Substitutions in a nanobody against a HigA family antidote protein

The target was a bacterial addiction module antidote protein of the HigA family, with this sequence: MKSLRDPQRPPTHPGAILREDVLPALRITQTEFARLLGVSRLTVSELVNEKRAMSPSMAVRLEILLNTSAETWLKMQQSRDLWEARRESTGIAVKPLPARYLAALDMQE

The binder was a nanobody of 115 residues, which began as follows: QLQLVESGGGLVQAGGSMRLSCAASRNIELYVVGWHRQAPGKQRELVAKIFVRVIDYADSVKGRFTISRDNTKNTVYLQMNSLKVEDTAVYYCAARPGSSSPPYWGQGTQVTVSS

Modelled complex:
Amino acid sequence: MKSLRDPQRPPTHPGAILREDVLPALRITQTEFARLLGVSRLTVSELVNEKRAMSPSMAVRLEILLNTSAETWLKMQQSRDLWEARRESTGIAVKPLPARYLAALDMQE
Amino acid sequence: QLQLVESGGGLVQAGGSMRLSCAASRNIELYVVGWHRQAPGKQRELVAKIFVRVIDYADSVKGRFTISRDNTKNTVYLQMNSLKVEDTAVYYCAARPGSSSPPYWGQGTQVTVSS
Repeated sequence: MKSLRDPQRPPTHPGAILREDVLPALRITQTEFARLLGVSRLTVSELVNEKRAMSPSMAVRLEILLNTSAETWLKMQQSRDLWEARRESTGIAVKPLPARYLAALDMQE
Repeated sequence: QLQLVESGGGLVQAGGSMRLSCAASRNIELYVVGWHRQAPGKQRELVAKIFVRVIDYADSVKGRFTISRDNTKNTVYLQMNSLKVEDTAVYYCAARPGSSSPPYWGQGTQVTVSS
């Protein structure tokens, strides 16, 4: 159970902002939101259910539609993705670079 | 992780104006940011909130208070005009990234309106 191994508060997925704050504030359906964004209803559904990552294309569409920085949307997604990747890293067999390789890097000065 | 620092409070005569600032330690553009106040012996109440461009005010402050933001400074403001003695309270800034997330709170700033 991943939740039992990491009690830290996860960064908010940008889809949660759309589901919990944006759609209620606009008082519109996911179907209407998809039409306004020029994307499929499935794309919106997967995004608000956190099944799909916020893409640069979607971030730009939201910037145009809502006057919200595309960079802000993408930084939120990046924080979530890194948090998830770090949680999964407990099984990654990658070690810090051994010191013998660092000596070779130092000789390049 | 997120830190909020309120400033701008103090003593002002009734009918006067005051601007409060809430400075955040990082970007809060997609946070729901609210000003709350608590007068002595009363419950804390929402005064104004802003999410992106959607703004909401308590009825008691409509037309007198204006919430605004400057995302380049990670700061949200409360402009308070036509102040009344009943506006006297500790004013708190709160910010949350989503409705299901608990808010981060500032320490509060005292506003005192004298007659």

The site was largely helical. On one side the target offered the acidic Glu20 and Asp21, flanked by the nonpolar Ile17 and Val22. On the other, Leu66 led into a polar loop, Asn67 to Ser69, and then a helix carrying Thr72, Trp73 and Met76. Residues are numbered sequentially along each chain, not by an antibody scheme. Every structure and binding outcome here was predicted by computer, and none came from an assay.

The first candidate had methionine in place of Phe51, in the binder's CDR2 loop, and valine in place of Tyr104, in CDR3. Predicted binding to the target was impaired. Phe51 had rested against the target's Ile17, Asp21 and Val22, while Tyr104 had lain along its Arg9 and hydrogen-bonded to it. With both rings gone, the binder could not be placed reliably, and the starting design remained the running best.

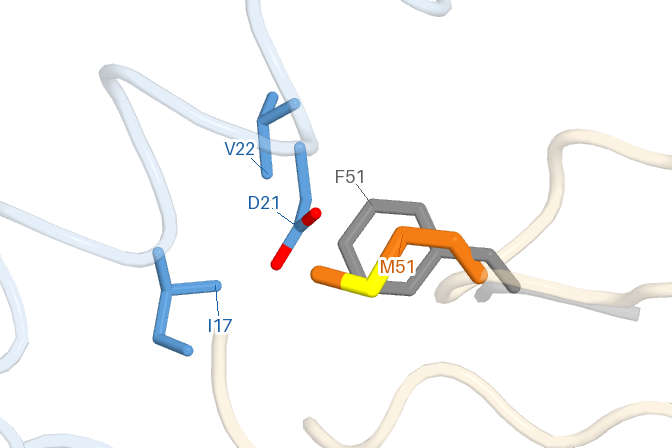
Methionine in place of Phe51 near the target's Ile17, Asp21 and Val22, with the old side chain gray, the new one orange and target residues blue. Dashes in these pictures mark polar contacts in a single prediction; the discussion ignores those that don't recur across predictions.

Next came tyrosine in place of Phe51, on its own. Owing to this substitution, the modelled complex weakened greatly. Tyrosine adds only a hydroxyl, but that polar group may have been hard to accommodate where the ring met the target's Ile17 and Val22. No dependable structure emerged to confirm this.

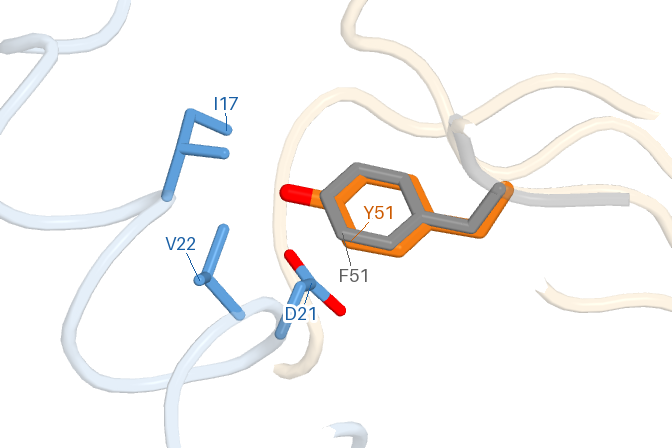
Tyrosine in place of Phe51, beside the target's Ile17, Asp21 and Val22.

For alanine in place of Gly98, in CDR3, predicted affinity declined from the running best. The glycine had only grazed the target's Ile17, Glu20 and Asp21. An added methyl group takes up room and restricts the backbone, and either might have disturbed this fit, though the candidate's position was uncertain.

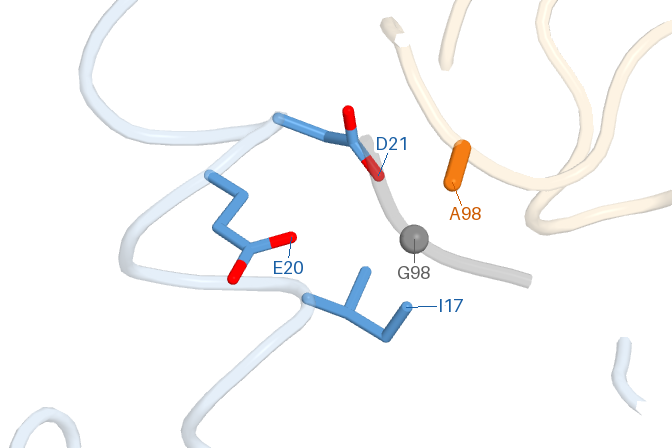
Alanine in place of Gly98, with the target's Ile17, Glu20 and Asp21.

With leucine in place of Tyr31, in CDR1, binding was predicted to suffer. The tyrosine had made no lasting contact with the target, and the candidate had no clear docking position, so the contacts did not explain the loss.

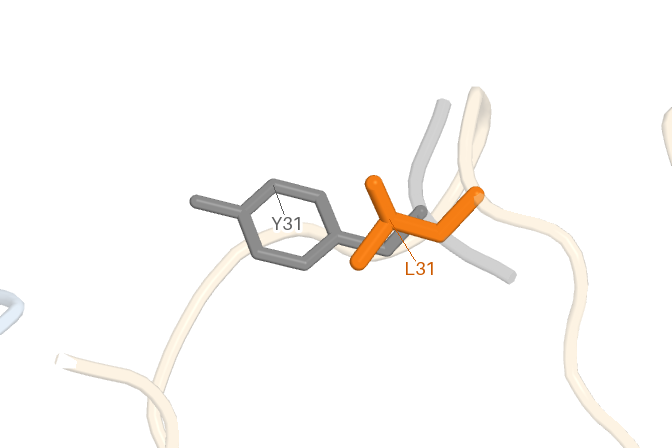
Leucine in place of Tyr31, with no target residue near enough to draw.

Owing to aspartate in place of Glu29, also in CDR1, the computed complex weakened. The glutamate had lain against the target's Ser69 and Thr72, hydrogen-bonding to Thr72 and to the backbone of Ser69. Aspartate keeps the charge but is one carbon shorter. Its contacts could not be established, but it plausibly fell short of those partners.

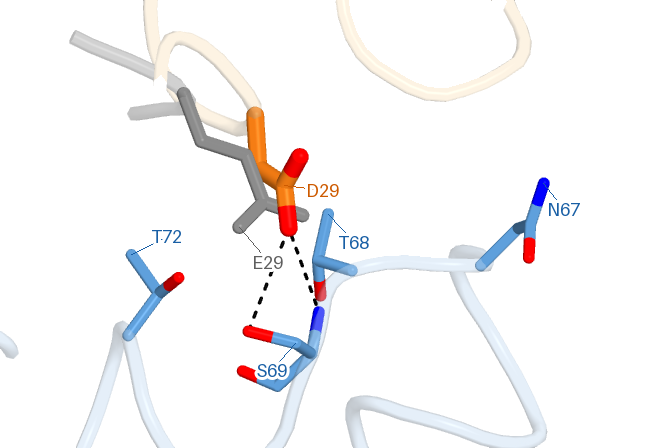
Aspartate in place of Glu29, near the target's Asn67, Thr68, Ser69 and Thr72.

The following candidate combined tyrosine in place of Phe51 with alanine in place of Gly98. Predicted affinity improved over the running best, although each substitution had been harmful alone. The binder shifted on the target. Tyr51 now lay against the target's Ala25 and Leu26, away from the phenylalanine's old partners, and Ala98 settled against its Asp21.

Elsewhere, the binder's Asn27 and Glu29 gained hydrogen bonds to the target's Thr72 and Ser69 respectively, and the binder's Val52 reached the target's Leu66. In exchange, Glu29 and Leu30 of the binder stopped leaning on the target's Thr72, and Leu30 also left its Met76. The pair apparently supported an arrangement that neither substitution could sustain alone, and both were carried forward.

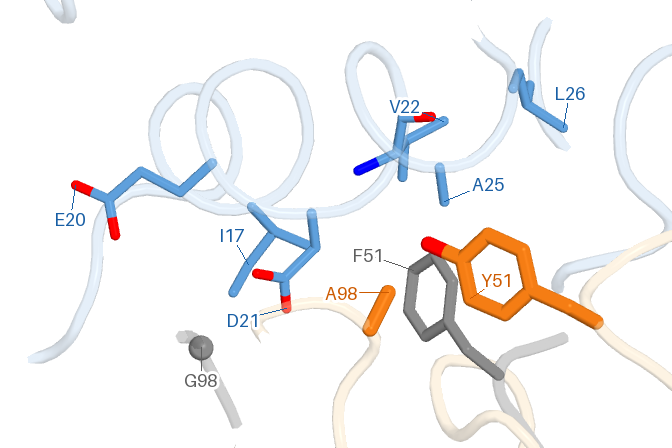
Tyrosine in place of Phe51 and alanine in place of Gly98, with the target's Asp21, Val22, Ala25 and Leu26.

With arginine in place of Pro97, in CDR3, predicted binding improved. In the shifted arrangement the proline had merely brushed the target's Asp21, whereas the arginine formed a salt bridge with it. A long, positively charged side chain seemed well suited to this acidic stretch of helix, and Arg97 joined the running best.

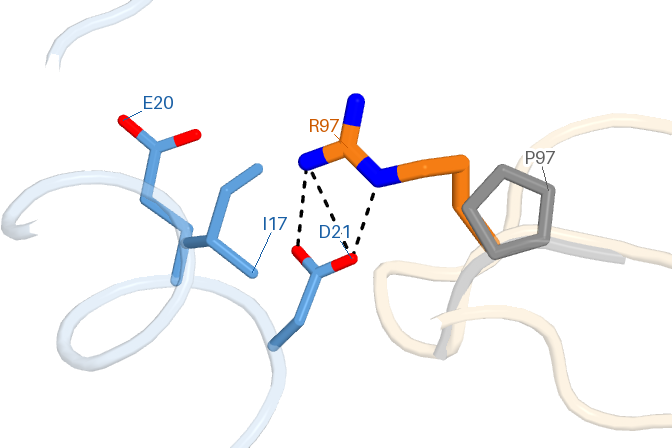
Arginine in place of Pro97, beside the target's Ile17, Glu20 and Asp21.

Then came phenylalanine in place of Asn27, in CDR1, with alanine in place of Tyr51. Owing to the pair, the modelled complex weakened sharply. In the running best, Asn27 hydrogen-bonded to the target's Thr72, while Tyr51 touched the target's Val22 and Ala25 and bonded to the Val22 backbone. Neither new side chain could make such bonds, and alanine would cover much less surface. No trustworthy placement was found, and the two effects could not be separated.

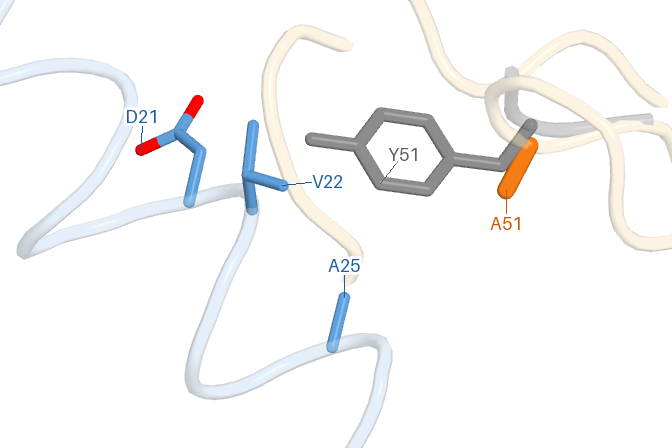
Alanine in place of Tyr51, laid onto the earlier design's pose, with the target's Asp21, Val22 and Ala25.

For tyrosine in place of Glu29, computed affinity fell far below the running best. The glutamate had fitted against the target's Thr68 and Ser69, with hydrogen bonds to Ser69, including its backbone, and to Thr72. The new geometry was unresolved, but a bulky, neutral ring was probably a poor stand-in for a carboxylate among those hydrogen-bond donors.

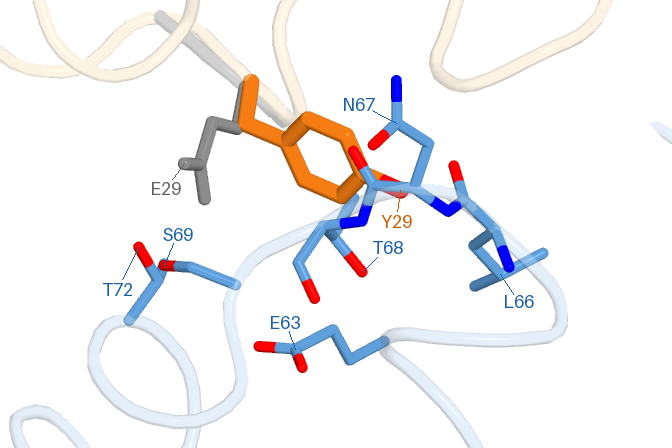
Tyrosine in place of Glu29, overlaid on the earlier design's pose, near the target's Thr68, Ser69 and Thr72.

With phenylalanine in place of Tyr51 and serine in place of Ala98, predicted binding was severely impaired. One change removed the hydroxyl available to bond with the backbone of the target's Val22, and the other added a hydroxyl where alanine had met its Asp21. Either could have undone the partnership between these positions, and the binder found no convincing seat.

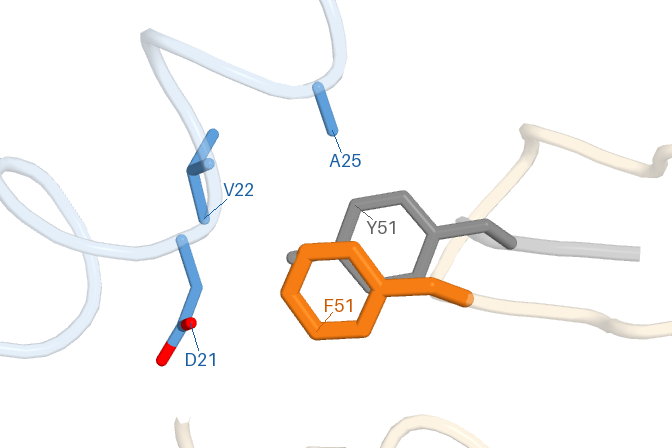
Phenylalanine in place of Tyr51, beside the target's Asp21, Val22 and Ala25.

With leucine in place of Val52, in CDR2, the modelled complex stayed about as strong as before. Valine had touched the target's Leu66, and the longer leucine reached its Val22 and Leu26 as well. However, the binder's Tyr51 lost its close fit against Val22, so one nonpolar contact may have been traded for another. The running best kept valine.

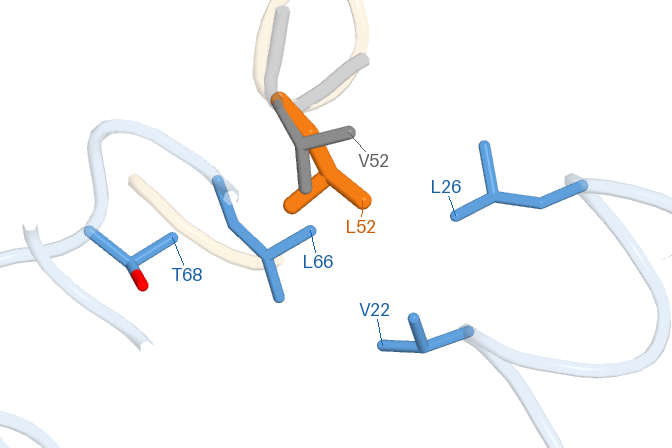
Leucine in place of Val52, among the target's Val22, Leu26, Leu66 and Thr68.

Another candidate carried lysine in place of Arg53, in CDR2, along with glutamate in place of Arg97 and arginine in place of Ser99, in CDR3. Predicted affinity declined steeply from the running best. Arg53 had hydrogen-bonded to the backbone of the target's Ile64 and Leu65 and lain along its Leu66 and Asn67. Arg97 and Ser99 had both engaged the target's Asp21, by a salt bridge and a hydrogen bond. Repulsion between the new glutamate and Asp21 was a reasonable suspect, but with three changes and no reliable structure it remained a guess.

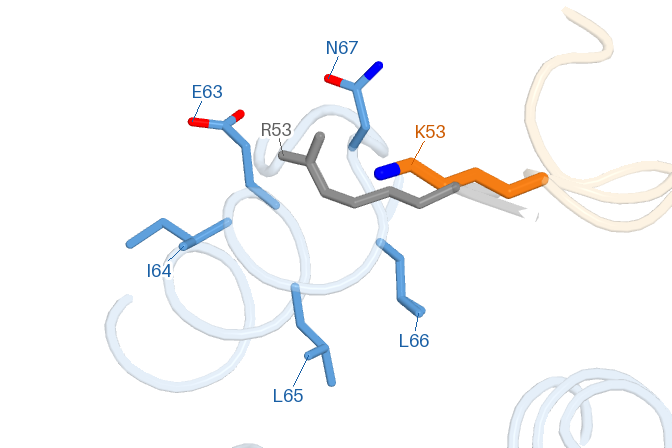
Lysine in place of Arg53, with the target's Ile64, Leu65, Leu66 and Asn67.

With tyrosine in place of Pro102, in CDR3, predicted binding was essentially preserved. Pro102 had touched the target's Arg9 in the starting design, but by now neither it nor the tyrosine held any steady contact, which probably explained the tolerance. The running best was unchanged.

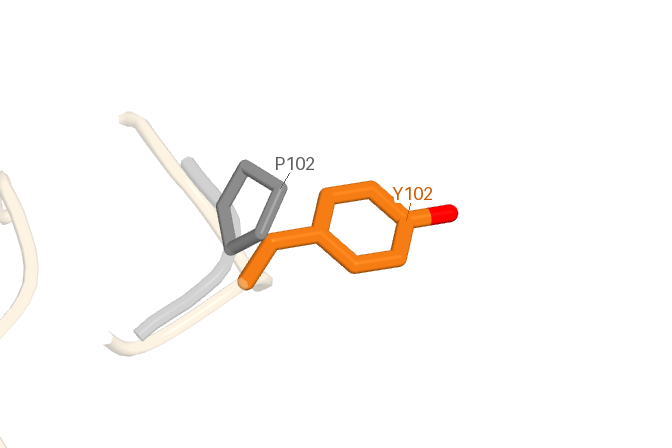
Tyrosine in place of Pro102, with no target residue near enough to draw.

Owing to leucine in place of Glu29 and tryptophan in place of Leu30, both in CDR1, the computed complex became much weaker. Leucine could not supply the glutamate's hydrogen bonds to the target's Ser69 and Thr72. Leu30 had nestled among the target's Ile17, Thr68 and Trp73, where tryptophan may have been too large. The candidate's placement was uncertain, and neither change could be singled out.

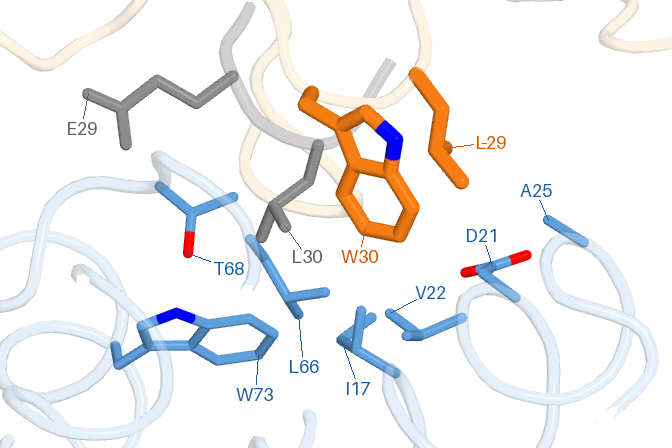
Tryptophan in place of Leu30 and leucine in place of Glu29, with target residues including Ile17, Thr68 and Trp73.

For isoleucine in place of both Leu30 and Tyr51, expected affinity dropped far below the running best. The binder moved, with Ile30 against the target's Thr72, Trp73 and Met76, and Ile51 against its Asp21 instead of Val22 and Ala25. The binder's Glu29, Val32 and Val52 picked up contacts, but hydrogen bonds were lost from its Asn27 to the target's Thr72, and from its Arg53 and framework Arg69 to the target's backbone at Ile64 and Asn67. The new packing apparently did not make up for those polar anchors.

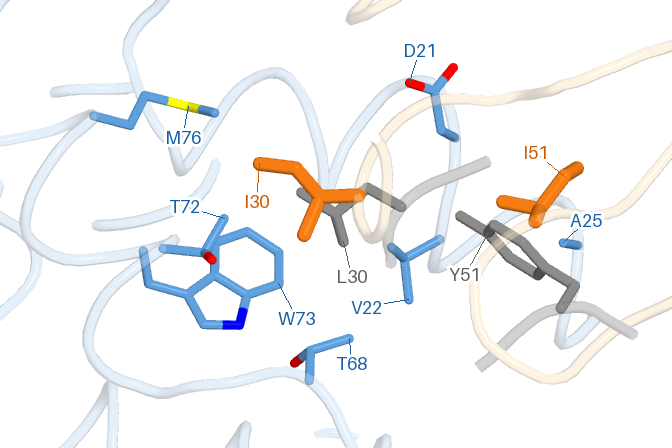
Isoleucine in place of Leu30 and Tyr51, with the target's Asp21, Val22, Ala25, Thr72, Trp73 and Met76.

With threonine in place of Leu30 and lysine in place of Ala98, predicted binding was greatly impaired. Threonine offered less nonpolar surface to the target's Ile17 and Trp73. Lysine might seem a good partner for the target's Asp21, but it may not have fitted where a methyl group had sat. There was no firm structure in which to test either idea.

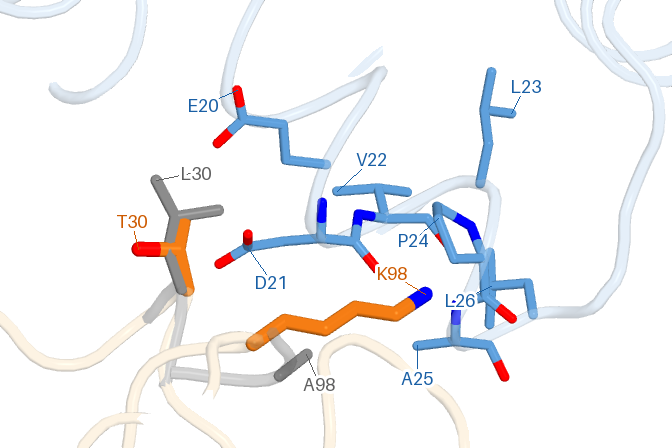
Threonine in place of Leu30 and lysine in place of Ala98, laid onto the earlier design's pose, with the target's Glu20 to Leu26.

Next were histidine in place of Glu29, phenylalanine in place of Tyr51 and tyrosine in place of Ser99. Owing to the three together, the modelled complex weakened drastically. Each altered a hydrogen-bonding side chain, whose target partners had been Ser69 and Thr72, the Val22 backbone, and Asp21 respectively. All three loops may have lost their grip, though the new contacts could not be determined.

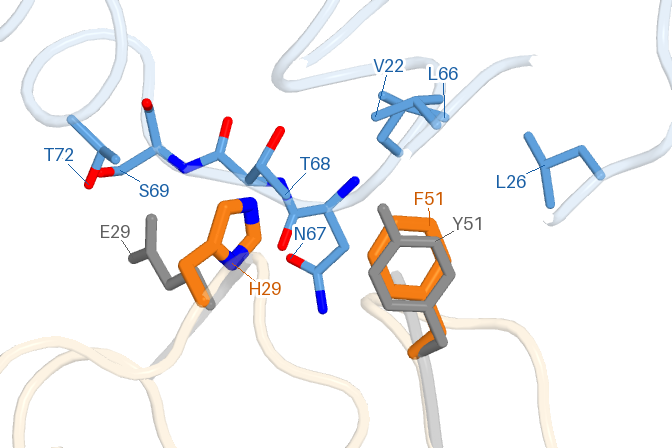
Phenylalanine in place of Tyr51 and histidine in place of Glu29, overlaid on the earlier design's pose, near the target's Val22, Ser69 and Thr72.

A further candidate had leucine in place of Tyr31, leucine in place of Val52 and tyrosine in place of Pro102. Predicted affinity improved over the running best. Leu52 again spanned the target's Val22, Leu26 and Leu66, while positions 31 and 102 made no steady contact before or after. The binder's Arg97 gained a salt bridge to the target's Glu20 and nestled against its Asp21, although Leu30 and Tyr51 no longer leaned on the target's Ile17 and Val22 respectively. Singly, Leu52 and Tyr102 had made little difference, and Leu31 had hurt the starting design. None could take sole credit, and an indirect adjustment of the loops may have contributed. All three were kept.

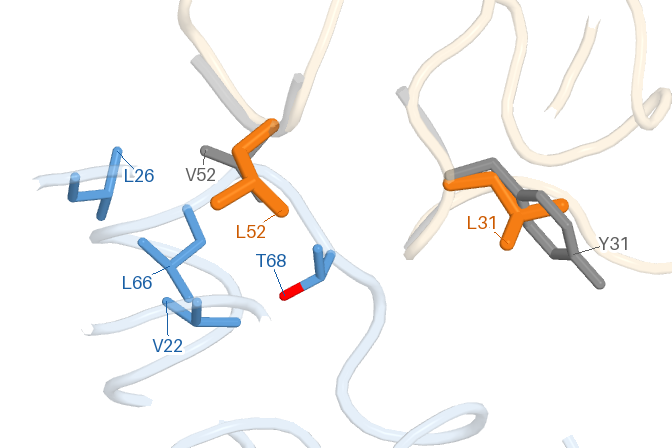
Leucine in place of Val52 and of Tyr31, with the target's Val22, Leu26, Leu66 and Thr68.

That candidate was the best overall, predicted to bind far better than the starting design. It carried Leu31, Tyr51, Leu52, Arg97, Ala98 and Tyr102, in this sequence: QLQLVESGGGLVQAGGSMRLSCAASRNIELLVVGWHRQAPGKQRELVAKIYLRVIDYADSVKGRFTISRDNTKNTVYLQMNSLKVEDTAVYYCAARRASSSYPYWGQGTQVTVSS

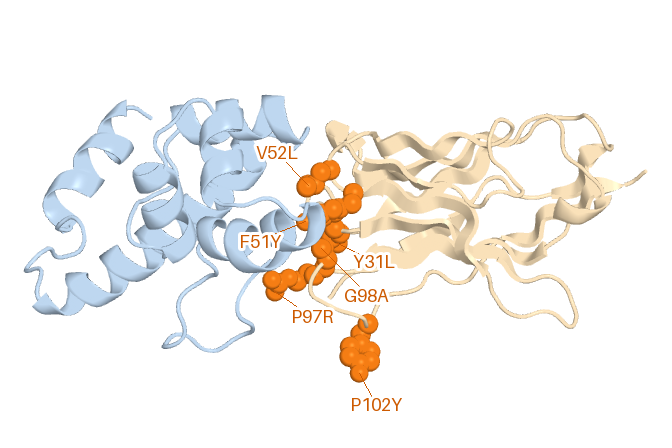
The whole final complex, with the target pale blue, the binder pale orange and the side chains that differ from the start as orange spheres.

So what did the predictions favor against this target? In CDR1, they favored Asn27 and a full-length glutamate at 29 for hydrogen bonds around the target's Ser69 and Thr72, with a medium-sized nonpolar Leu30 against its Thr68, Trp73 and Met76. In CDR2, they favored Tyr51 against the target's Ala25 and an aliphatic residue at 52 for the patch around its Leu66. The binder's Arg53, with framework Arg69 and Asn71, bonded to the target's backbone nearby. In CDR3, they favored a positive Arg97 facing the target's Glu20 and Asp21, followed by a small Ala98 and a hydrogen-bonding Ser99.

The predictions went against shortening Glu29 or making it aromatic, and against combinations that replaced Leu30, reversed the charge at 97, enlarged Ala98 or stripped hydrogen-bonding groups from the interface. They also favored keeping Tyr51 and Ala98 together, since two substitutions that each lowered predicted binding alone had raised it as a pair.